# Designing an antibody Fv against a DUF2508 family protein

The target is a DUF2508 family protein from Ligilactobacillus saerimneri: MTKAGEGTKKEPTAIGSNIKHLQEKYSTKIEDWELIAKAHKLAIDTFDEPRDEFEMKNNAVIVSRYKLALDKIVYYKRLLAEVTDE

The starting Fv, numbered sequentially along each chain: VH: EVQLVESGGGLIQPGGSLRLSCAASGLTRRPYMMSWVRQAPGKGLEWVSVIILDGTTFYADSVKGRFTISRDNSKNTLYLQMNSLRAEDTAVYYCARNNGFFKSWGQGTLVTVSS VL: DIQMTQSPSSLSASVGDRVTITCQASQDIYEFLNWYQQKPGKAPKLLIYDTKNLFTGVPSRFSGSGSGTDFTFTISSLQPEDIATYYCQQVMMLRPTFGQGTRLEIK

The two are predicted to dock like this:
């Protein structure tokens, strides 16, 4: 059987409720990582030539955080698609 | 080389308003995030608000709806408009430049909210 | 918001002792954690960024380690000038929350 709630018109089934919980979780993760990516992209777009080794290292950290955020966005979008039964 | 100087603190009654300023000097470029952090007497650091390059803002739940962060880029000045002040808002308020960590801090300005 | 819990809240140690402070995040923050030192009447000072990187001019007796949710800050040989309160801070999210602080005193 698909969903326990099918035909009752009131509550989602236990399976349907788990899917909705996962969808909300993954959507929230995507939103969070998109904000992180946006903030770091803004910083990257303002980079000048680094003036010392500390600034060079800090710029590399910012780029690394940006790349991580992009990877996480792709990852959670994939998970969201999988639980949405596309 | 970067200096941040807060001002605008003082004694105010509950329900009152104050505007804090943070003047920045020695900047060679606009920081992509600026923040307010406060510290109640004898207590720890509490992040209050942040503004990023595109003007997007975030607030701690304890101040949301009462405080407004803003920036005047022509003056290199960060502001915190504080309305509906409460006793629990009593703190030293620091501004800080944020590039993934708070490298530059001001010396703070004291806000006392008391009858 | 991500909660940051420091342990201990306070401690006393002797000059020359190894001091360890821990910080726990309520969710995975990868390596995006900083440590600050604050002396009375002064603004906080950055010691360590991104878990383990010493900021310019910070003595090598300070170190940091960890990842995910569990992080450690260590002073290898405590000096009298290290009397301060120490804070961890997560910077993974745009709402960069602090730990409650650890007050360090000399016995």
């Amino acid at each position: 059987m698909t969903k326990a709630g099918e035909g009752t018109k009131k509550e989602p089934t236990a399976i349907g409720s788990n899917i909705k919980h996962l969808q909300e979780k993954y959507s929230t993760k995507i939103e969070d990582w998109e904000l992180i990516a946006k903030a770091h992209k803004l910083a990257i777009d303002t980079f000048d030539e680094p003036r010392d080794e500390f600034e060079m290292k800090n710029n590399a950290v910012i780029v690394s955080r940006y790349k991580l955020a992009l990877d996480k966005i792709v990852y959670y979008k994939r998970l969201l698609a999988e639980v949405t039964d596309e | 080389e970067v200096q941040l100087v807060e001002s605008g603190g003082g004694l105010i009654q509950p329900g009152g308003s104050l505007r804090l300023s943070c003047a920045a000097s020695g900047l060679t470029r606009r920081p992509y995030m600026m923040s307010w952090v406060r510290q109640a007497p004898g207590k720890g650091l509490e992040w209050v608000s942040v503004i990023i390059l595109d003007g997007t803002t975030f607030y701690a739940d304890s101040v949301k709806g009462r405080f407004t962060i803003s920036r005047d880029n022509s003056k290199n000045t960060l502001y915190l408009q504080m309305n509906s002040l409460r006793a629990e808002d009593t703190a030293v308020y620091y501004c800080a430049r944020n590039n993934g960590f708070f490298k530059s801090w001001g010396q703070g300005t004291l806000v006392t909210v008391s009858s | 918001d991500i909660q940051m819990t420091q342990s201990p809240s306070s401690l006393s140690a002797s000059v020359g002792d190894r001091v360890t402070i821990t910080c726990q995040a309520s969710q995975d923050i990868y390596e995006f954690l900083n440590w600050y030192q604050q002396k009375p009447g002064k603004a906080p000072k950055l010691l360590i960024y991104d878990t383990k990187n010493l900021f310019t001019g910070v003595p090598s007796r300070f170190s940091g380690s960890g990842s995910g949710t569990d992080f450690t800050f260590t002073i290898s040989s405590l000096q009298p000038e290290d009397i301060a309160t120490y804070y961890c801070q997560q910077v993974m999210m745009l709402r960069p929350t602090f730990g409650q602080g650890t007050r360090l005193e000399i016995k």

All structures and binding effects here are computed estimates, which only experiments could confirm.

Round 1. What happens when heavy-chain p.Pro31Asn and p.Gly100Phe enter the starting design? Predicted binding is greatly improved, and this becomes the incumbent, the best design so far. In CDR-H3, Gly100 only grazes target Arg65, whereas Phe100 rests against target Ala39, His40 and Ile62. Position 31 in CDR-H1 has no lasting contact either way. The ring probably helps by covering a largely nonpolar helical surface, although the replacements are not tested separately.

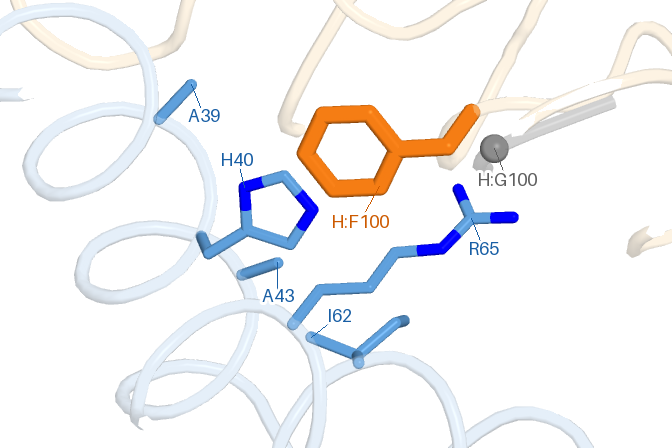
Heavy-chain p.Gly100Phe, with the old residue in gray, the new in orange and target Ala39, His40, Ala43, Ile62 and Arg65 in blue. Only one of the repeated predictions is pictured each time, with dashes for its possible hydrogen bonds; the discussion ignores those that don't recur across predictions.

Round 2. How do light-chain p.Leu33Ile and p.Phe55Val fare? They are predicted to be tolerated, and the incumbent stays. Position 33 in CDR-L1 loses a marginal contact with target Arg65. In CDR-L2, Phe55 lies against target Phe54, which the smaller valine hardly reaches. That particular pairing of rings therefore seems dispensable.

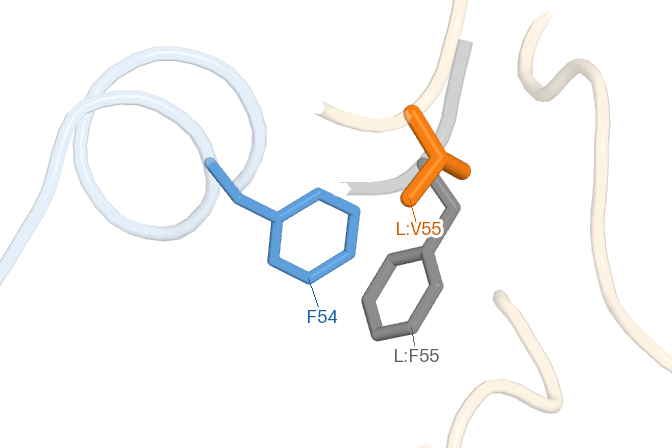
Light-chain p.Phe55Val beside target Phe54.

Round 3. What does reversing a CDR-H3 charge with heavy-chain p.Lys103Asp do? Predicted affinity is higher, and the replacement is carried forward. Lys103 leans on target Phe54, while Asp103 has no steady contact in this model. Elsewhere, heavy-chain Tyr32 gains contact with target Ile62. An acid may better suit a target face rich in lysine and arginine, but no direct contact of the aspartate explains the gain.

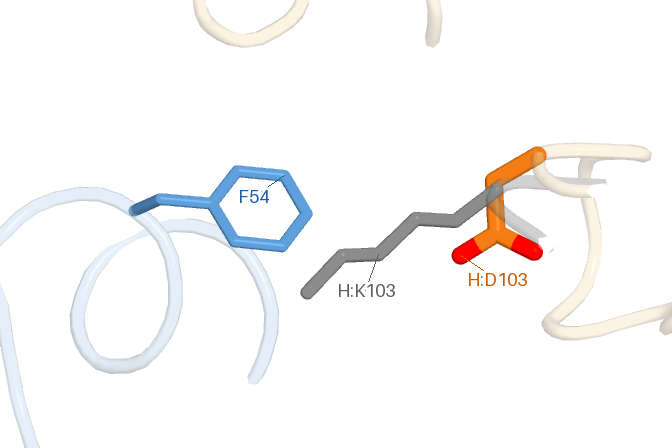
Heavy-chain p.Lys103Asp with target Phe54.

Round 4. What follows from heavy-chain p.Asp54Tyr together with light-chain p.Gln27Phe? The pair is predicted to impair binding severely and is dropped. In CDR-H2, Asp54 forms a salt bridge with target Lys38 and touches target Leu42; tyrosine keeps neither contact. In CDR-L1, position 27 loses its faint contact with target Lys29. The binding pose also shifts. Losing the charge pair is a plausible cause, but either replacement could contribute.

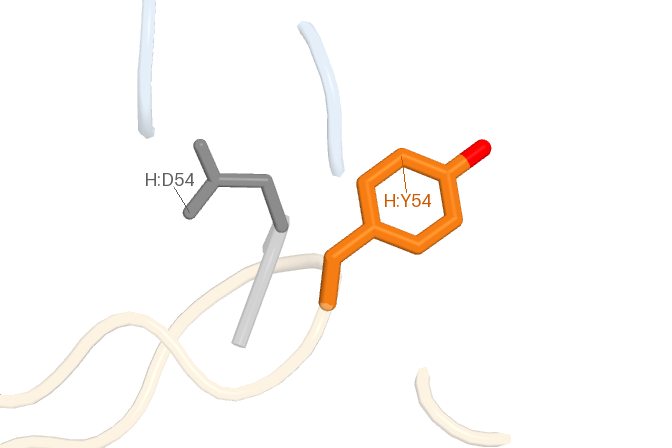
Heavy-chain p.Asp54Tyr, with the old binder laid onto the new pose and no target residue near enough to draw.

Round 5. How does heavy-chain p.Leu53Tyr affect CDR-H2? Predicted binding is reduced, so leucine stays. Tyrosine keeps the contact with target Leu42 and adds target Ala43, but heavy-chain Arg29 loses its salt bridge to target Asp48 and its contact with target Arg51. The bulkier ring may disturb neighbouring CDR-H1, at a cost that its extra contact does not repay.

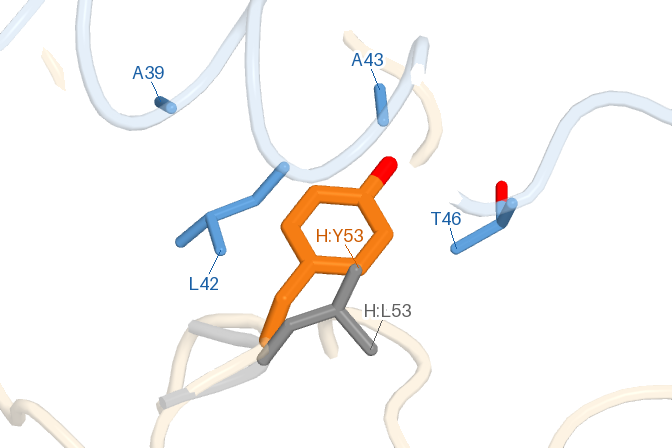
Heavy-chain p.Leu53Tyr near target Ala39, Leu42, Ala43 and Thr46.

Round 6. What comes of light-chain p.Asp50Tyr and p.Leu94Arg? Predicted affinity is much lower, and neither is kept. In CDR-L2, Tyr50 still touches target Val61 but cannot form the aspartate's salt bridge with target Arg65. In CDR-L3, Leu94 sits against target Leu35 and Ala39, whereas arginine merely brushes target Asp32. A charge pair and a hydrophobic contact disappear together, so their costs cannot be separated.

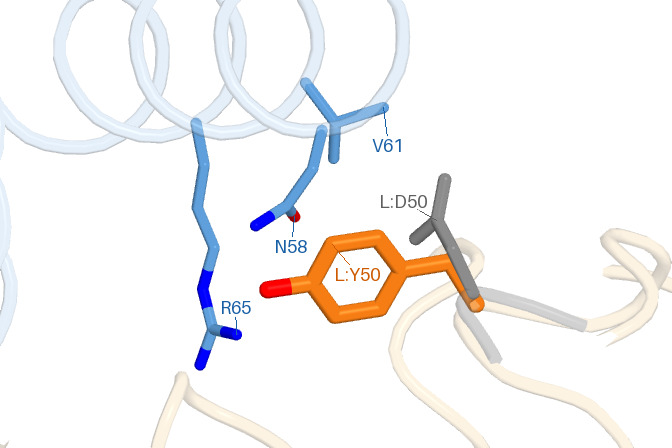
Light-chain p.Asp50Tyr near target Asn58, Val61 and Arg65.

Round 7. Does side-chain branching matter in heavy-chain p.Ile52Leu? Predicted binding is essentially unchanged, and the incumbent stands. Ile52 in CDR-H2 only skims target Lys38 and Leu42, and leucine skims Lys38 alone. Some CDR-H1 contacts rearrange, but such a peripheral position appears to accept either shape.

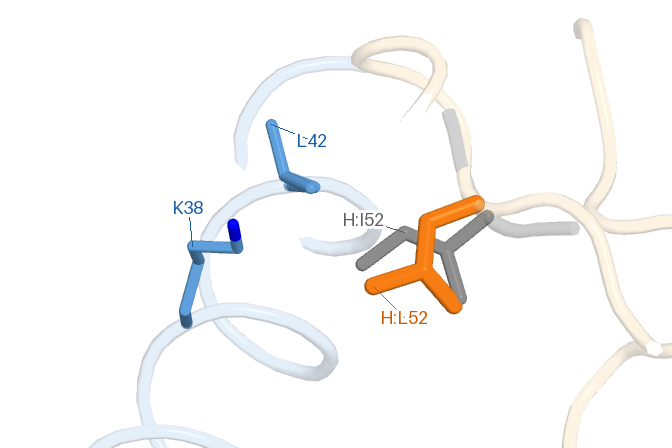
Heavy-chain p.Ile52Leu with target Lys38 and Leu42.

Round 8. What is the effect of heavy-chain p.Phe101Ala with light-chain p.Met93Leu? The combination is predicted to be advantageous and becomes the incumbent. In CDR-H3, alanine gives up the ring's contacts with target Phe54 and Asn58, while nearby heavy-chain Asn99 gains a backbone hydrogen bond to target Asn58. In CDR-L3, Leu93 keeps methionine's contact with target Asp32 and adds target Ile36. A less crowded CDR-H3, better hydrophobic packing by leucine, or both could be responsible.

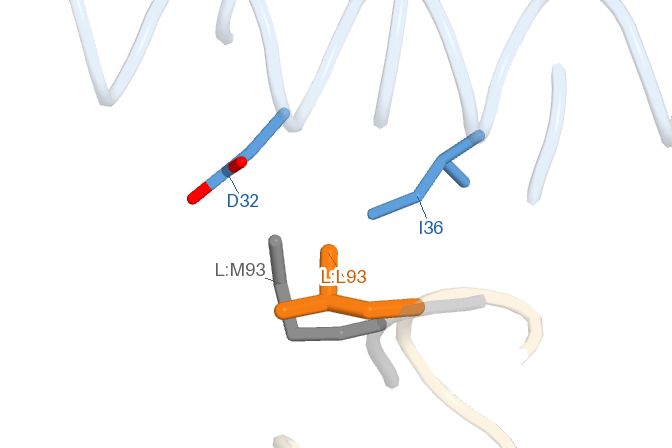
Light-chain p.Met93Leu against target Asp32 and Ile36.

Round 9. How does the design respond to heavy-chain p.Phe100Thr with light-chain p.Asp50Tyr? These are predicted to be highly damaging and are discarded. Thr100 hydrogen-bonds to target Asn58 but abandons target Ala39, His40 and Ile62. Tyr50 again keeps target Val61 while losing the salt bridge to target Arg65, and the pose shifts. Both designs containing Tyr50 suffer large predicted losses, which implicates it, though it never appears alone.

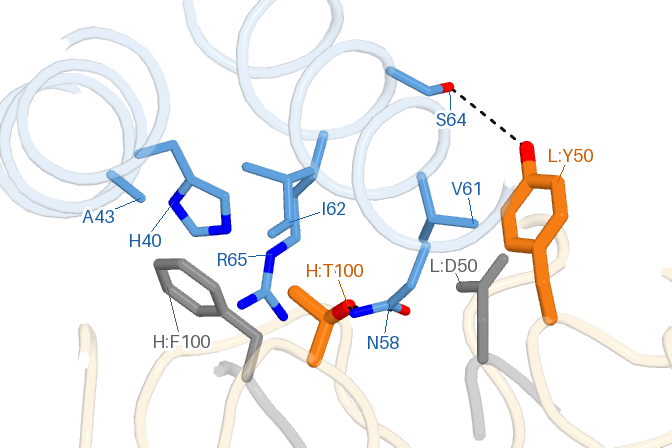
Heavy-chain p.Phe100Thr and light-chain p.Asp50Tyr among target residues including His40, Asn58, Val61, Ile62 and Arg65.

Round 10. What does a larger framework ring, light-chain p.Tyr49Trp, bring? Predicted affinity is about the same, so tyrosine remains. Tryptophan retains target Phe54 and Asn58 and extends to target Lys57 and Val61. Meanwhile, light-chain Leu46 loses contact with target Phe54, which may offset the wider coverage.

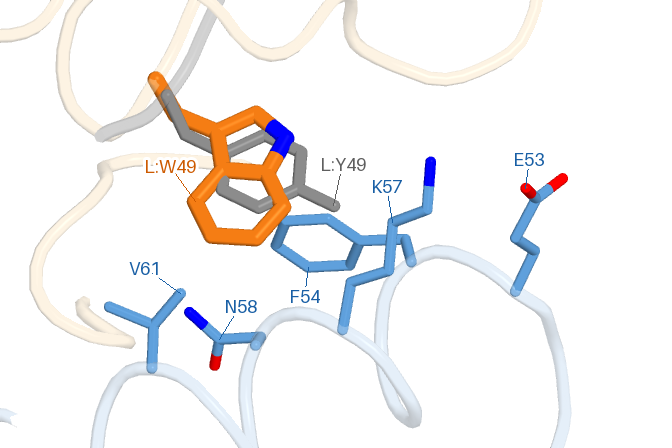
Light-chain p.Tyr49Trp near target Phe54, Lys57, Asn58 and Val61.

Round 11. Where do heavy-chain p.Ile52Arg and p.Phe100Trp leave the design? Predicted binding is effectively unchanged, and the incumbent holds. Trp100 covers target Ala39, His40 and Ile62, as phenylalanine does, and adds target Ala43, suggesting room for either aromatic. Arg52 remains peripheral, now grazing target Ala39. Heavy-chain Asp54 loses its salt bridge to target Lys38 as CDR-H1 gains contacts, so that bridge may be replaceable.

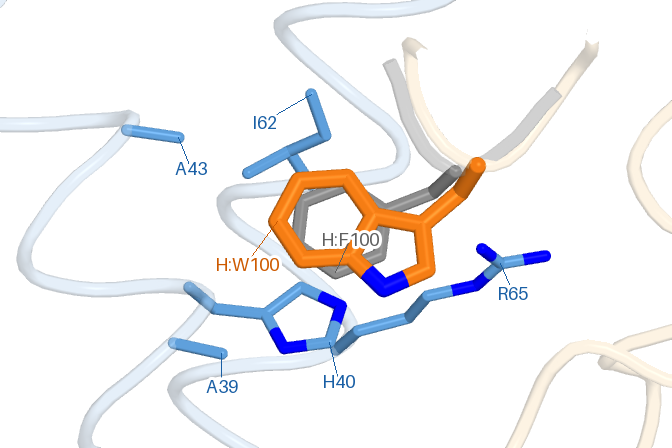
Heavy-chain p.Phe100Trp with target Ala39, His40, Ala43, Ile62 and Arg65.

Round 12. What do heavy-chain p.Gly26Glu and p.Asn99Thr contribute? They are predicted to be tolerated without clear benefit and are not adopted. In CDR-H1, Glu26 turns a glancing contact with target Arg51 into a salt bridge. In CDR-H3, Thr99 preserves the backbone hydrogen bond to target Asn58 and adds another hydrogen bond to it. These polar contacts may do little more than replace interactions with water.

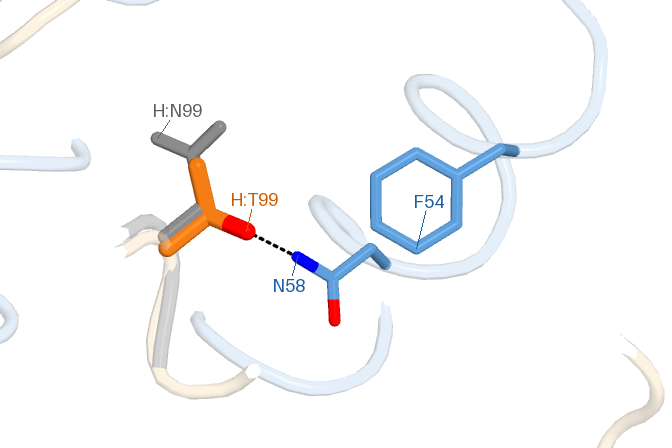
Heavy-chain p.Asn99Thr beside target Phe54 and Asn58.

Round 13. What about a polar residue in CDR-L3, through light-chain p.Val91Asn? Predicted affinity hardly moves, and valine is retained. Both side chains sit at the limit of contact with target Arg65, so the change in polarity probably has little to act on.

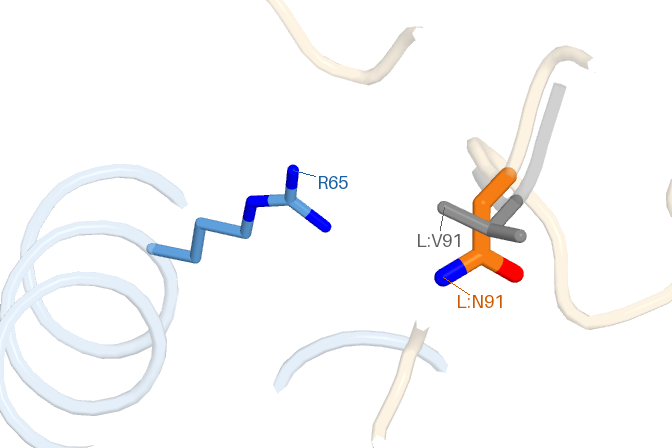
Light-chain p.Val91Asn with target Arg65.

Round 14. How does light-chain p.Met92Leu compare with the incumbent? Predicted binding is about level, and methionine stays. Either residue at this CDR-L3 position nestles against target Trp33 and Ile36. This hydrophobic patch seems equally well served by two nonpolar side chains of similar size.

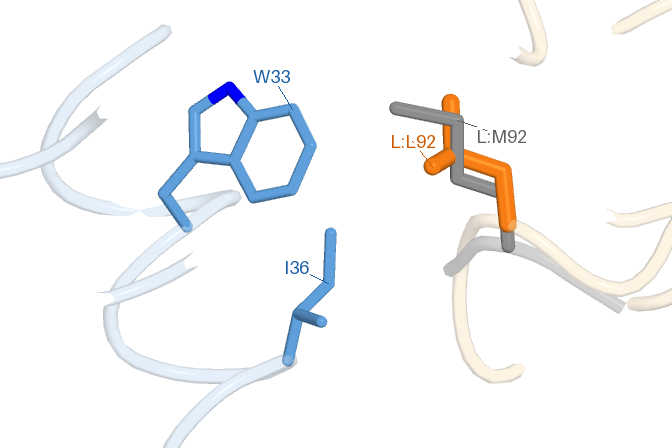
Light-chain p.Met92Leu against target Trp33 and Ile36.

Round 15. What results from heavy-chain p.Arg29Lys with light-chain p.Phe55His? The pair is predicted to be tolerated, leaving the incumbent in place. By now Arg29 in CDR-H1 has only a slight contact with target Asp48, so lysine forfeits little by having no steady partner. His55 takes over the contact with target Phe54, consistent with the latitude this position shows in round 2.

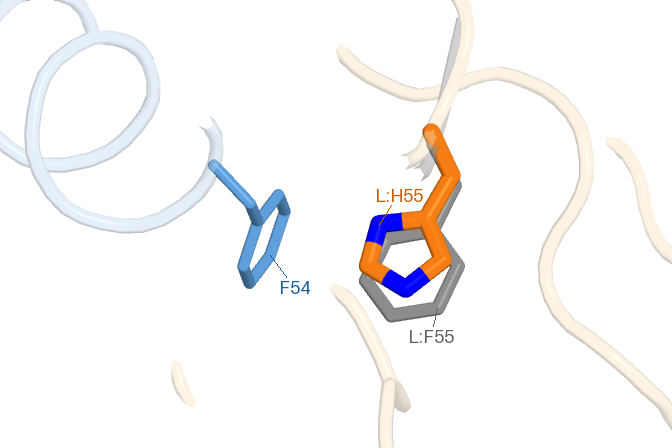
Light-chain p.Phe55His beside target Phe54.

Round 16. And if light-chain p.Phe55His accompanies heavy-chain p.Phe100Asn? Predicted affinity is lower, and both are set aside. His55 again touches target Phe54. Asn100 hydrogen-bonds to target His40 and Arg65 and lies against target Ile62 and Arg65, but no longer covers target Ala39 and His40. Since His55 is tolerated in round 15, asparagine is the likelier cause: its hydrogen bonds apparently cannot substitute for a broad aromatic surface.

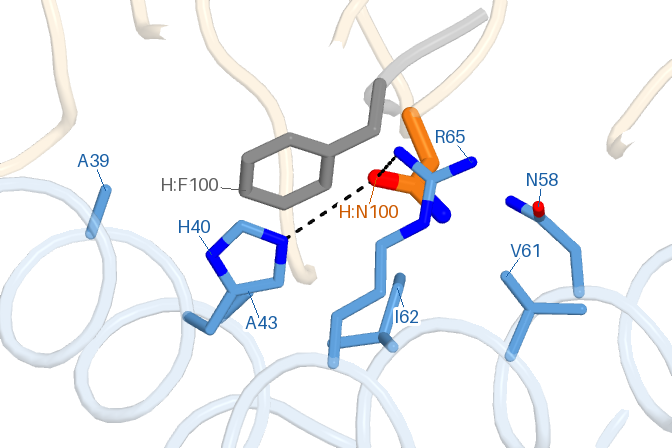
Heavy-chain p.Phe100Asn among target residues including Ala39, His40, Ile62 and Arg65.

Round 17. How does heavy-chain p.Arg29Lys behave alongside light-chain p.Asn53Ser? Predicted binding is practically unchanged, and neither is carried forward. Lysine, like arginine, just reaches target Asp48. In CDR-L2, serine loses asparagine's slight contact with target Val61. Both are conservative replacements at the rim of the interface, which probably explains the lack of effect.

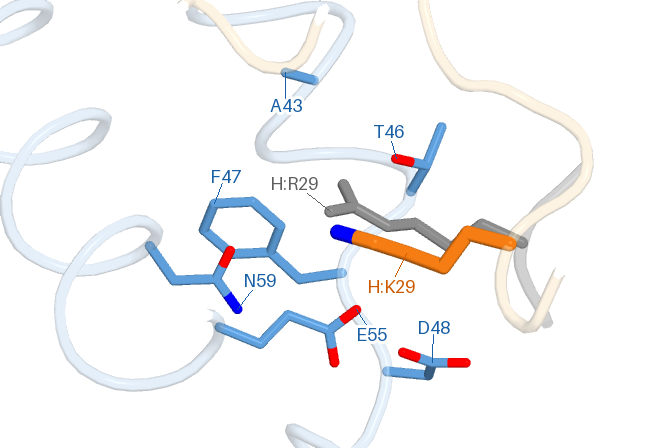
Heavy-chain p.Arg29Lys near target residues including Thr46, Phe47, Asp48 and Glu55.

Round 18. Does the length of the acid matter in heavy-chain p.Asp103Glu? The replacement is predicted to be tolerated, with no gain, so aspartate stays. In the current incumbent Asp103 does touch target Phe54, and glutamate does likewise. Together with round 3, this suggests that charge matters more here than length.

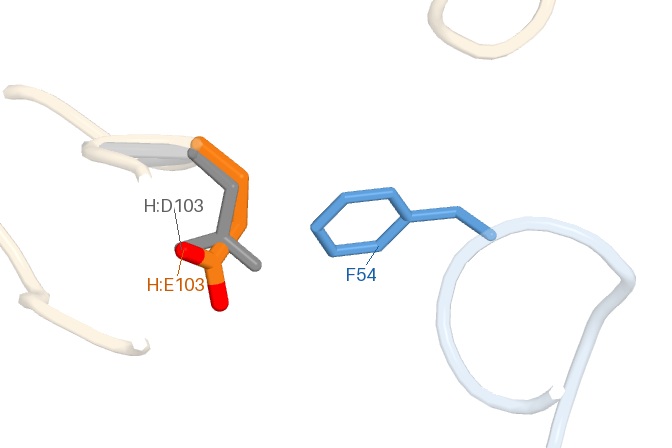
Heavy-chain p.Asp103Glu with target Phe54.

The best design overall is the incumbent from round 8, with a confidently modelled interface and much higher predicted affinity than the start. It carries heavy-chain p.Pro31Asn, p.Gly100Phe, p.Phe101Ala and p.Lys103Asp, plus light-chain p.Met93Leu.

Its sequence is: VH: EVQLVESGGGLIQPGGSLRLSCAASGLTRRNYMMSWVRQAPGKGLEWVSVIILDGTTFYADSVKGRFTISRDNSKNTLYLQMNSLRAEDTAVYYCARNNFAFDSWGQGTLVTVSS VL: DIQMTQSPSSLSASVGDRVTITCQASQDIYEFLNWYQQKPGKAPKLLIYDTKNLFTGVPSRFSGSGSGTDFTFTISSLQPEDIATYYCQQVMLLRPTFGQGTRLEIK

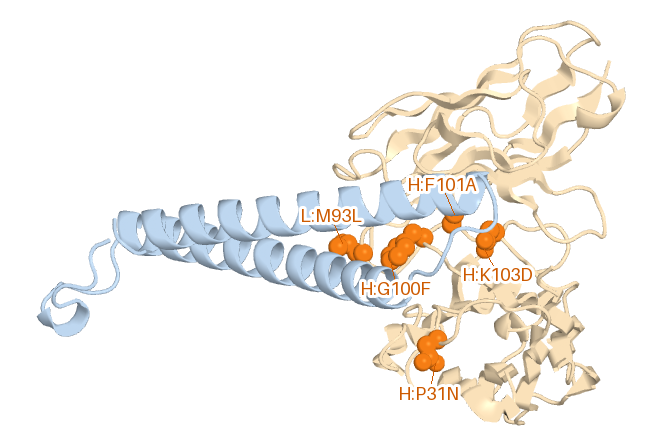
The final complex, with the target in pale blue, the binder in pale orange and side chains that differ from the start as orange spheres.

What does this target want from a binder? The predictions favor nonpolar coverage of its helices, above all a large aromatic at heavy-chain 100 over target Ala39, His40 and Ile62. They also favor keeping hydrophobic residues at light-chain 92 to 94, along target Trp33, Leu35, Ile36 and Ala39, and leucine at heavy-chain 53 against target Leu42 and Ala43. Light-chain Tyr30 and Phe32, never varied, cover the area around target Leu68, while light-chain 49 offers an aromatic to target Phe54 and Asn58.

The favored designs keep aspartate at light-chain 50 facing target Arg65 and at heavy-chain 54 facing target Lys38, although the evidence for both comes from paired replacements. An acid is preferred to lysine at heavy-chain 103, and heavy-chain 101 can be small.

The predictions argue against small polar residues at heavy-chain 100 and tyrosine at heavy-chain 53. Less certainly, they discourage tyrosine in place of either bridging aspartate and arginine at light-chain 94. Extra contacts or conservative replacements at the rim bring little predicted gain.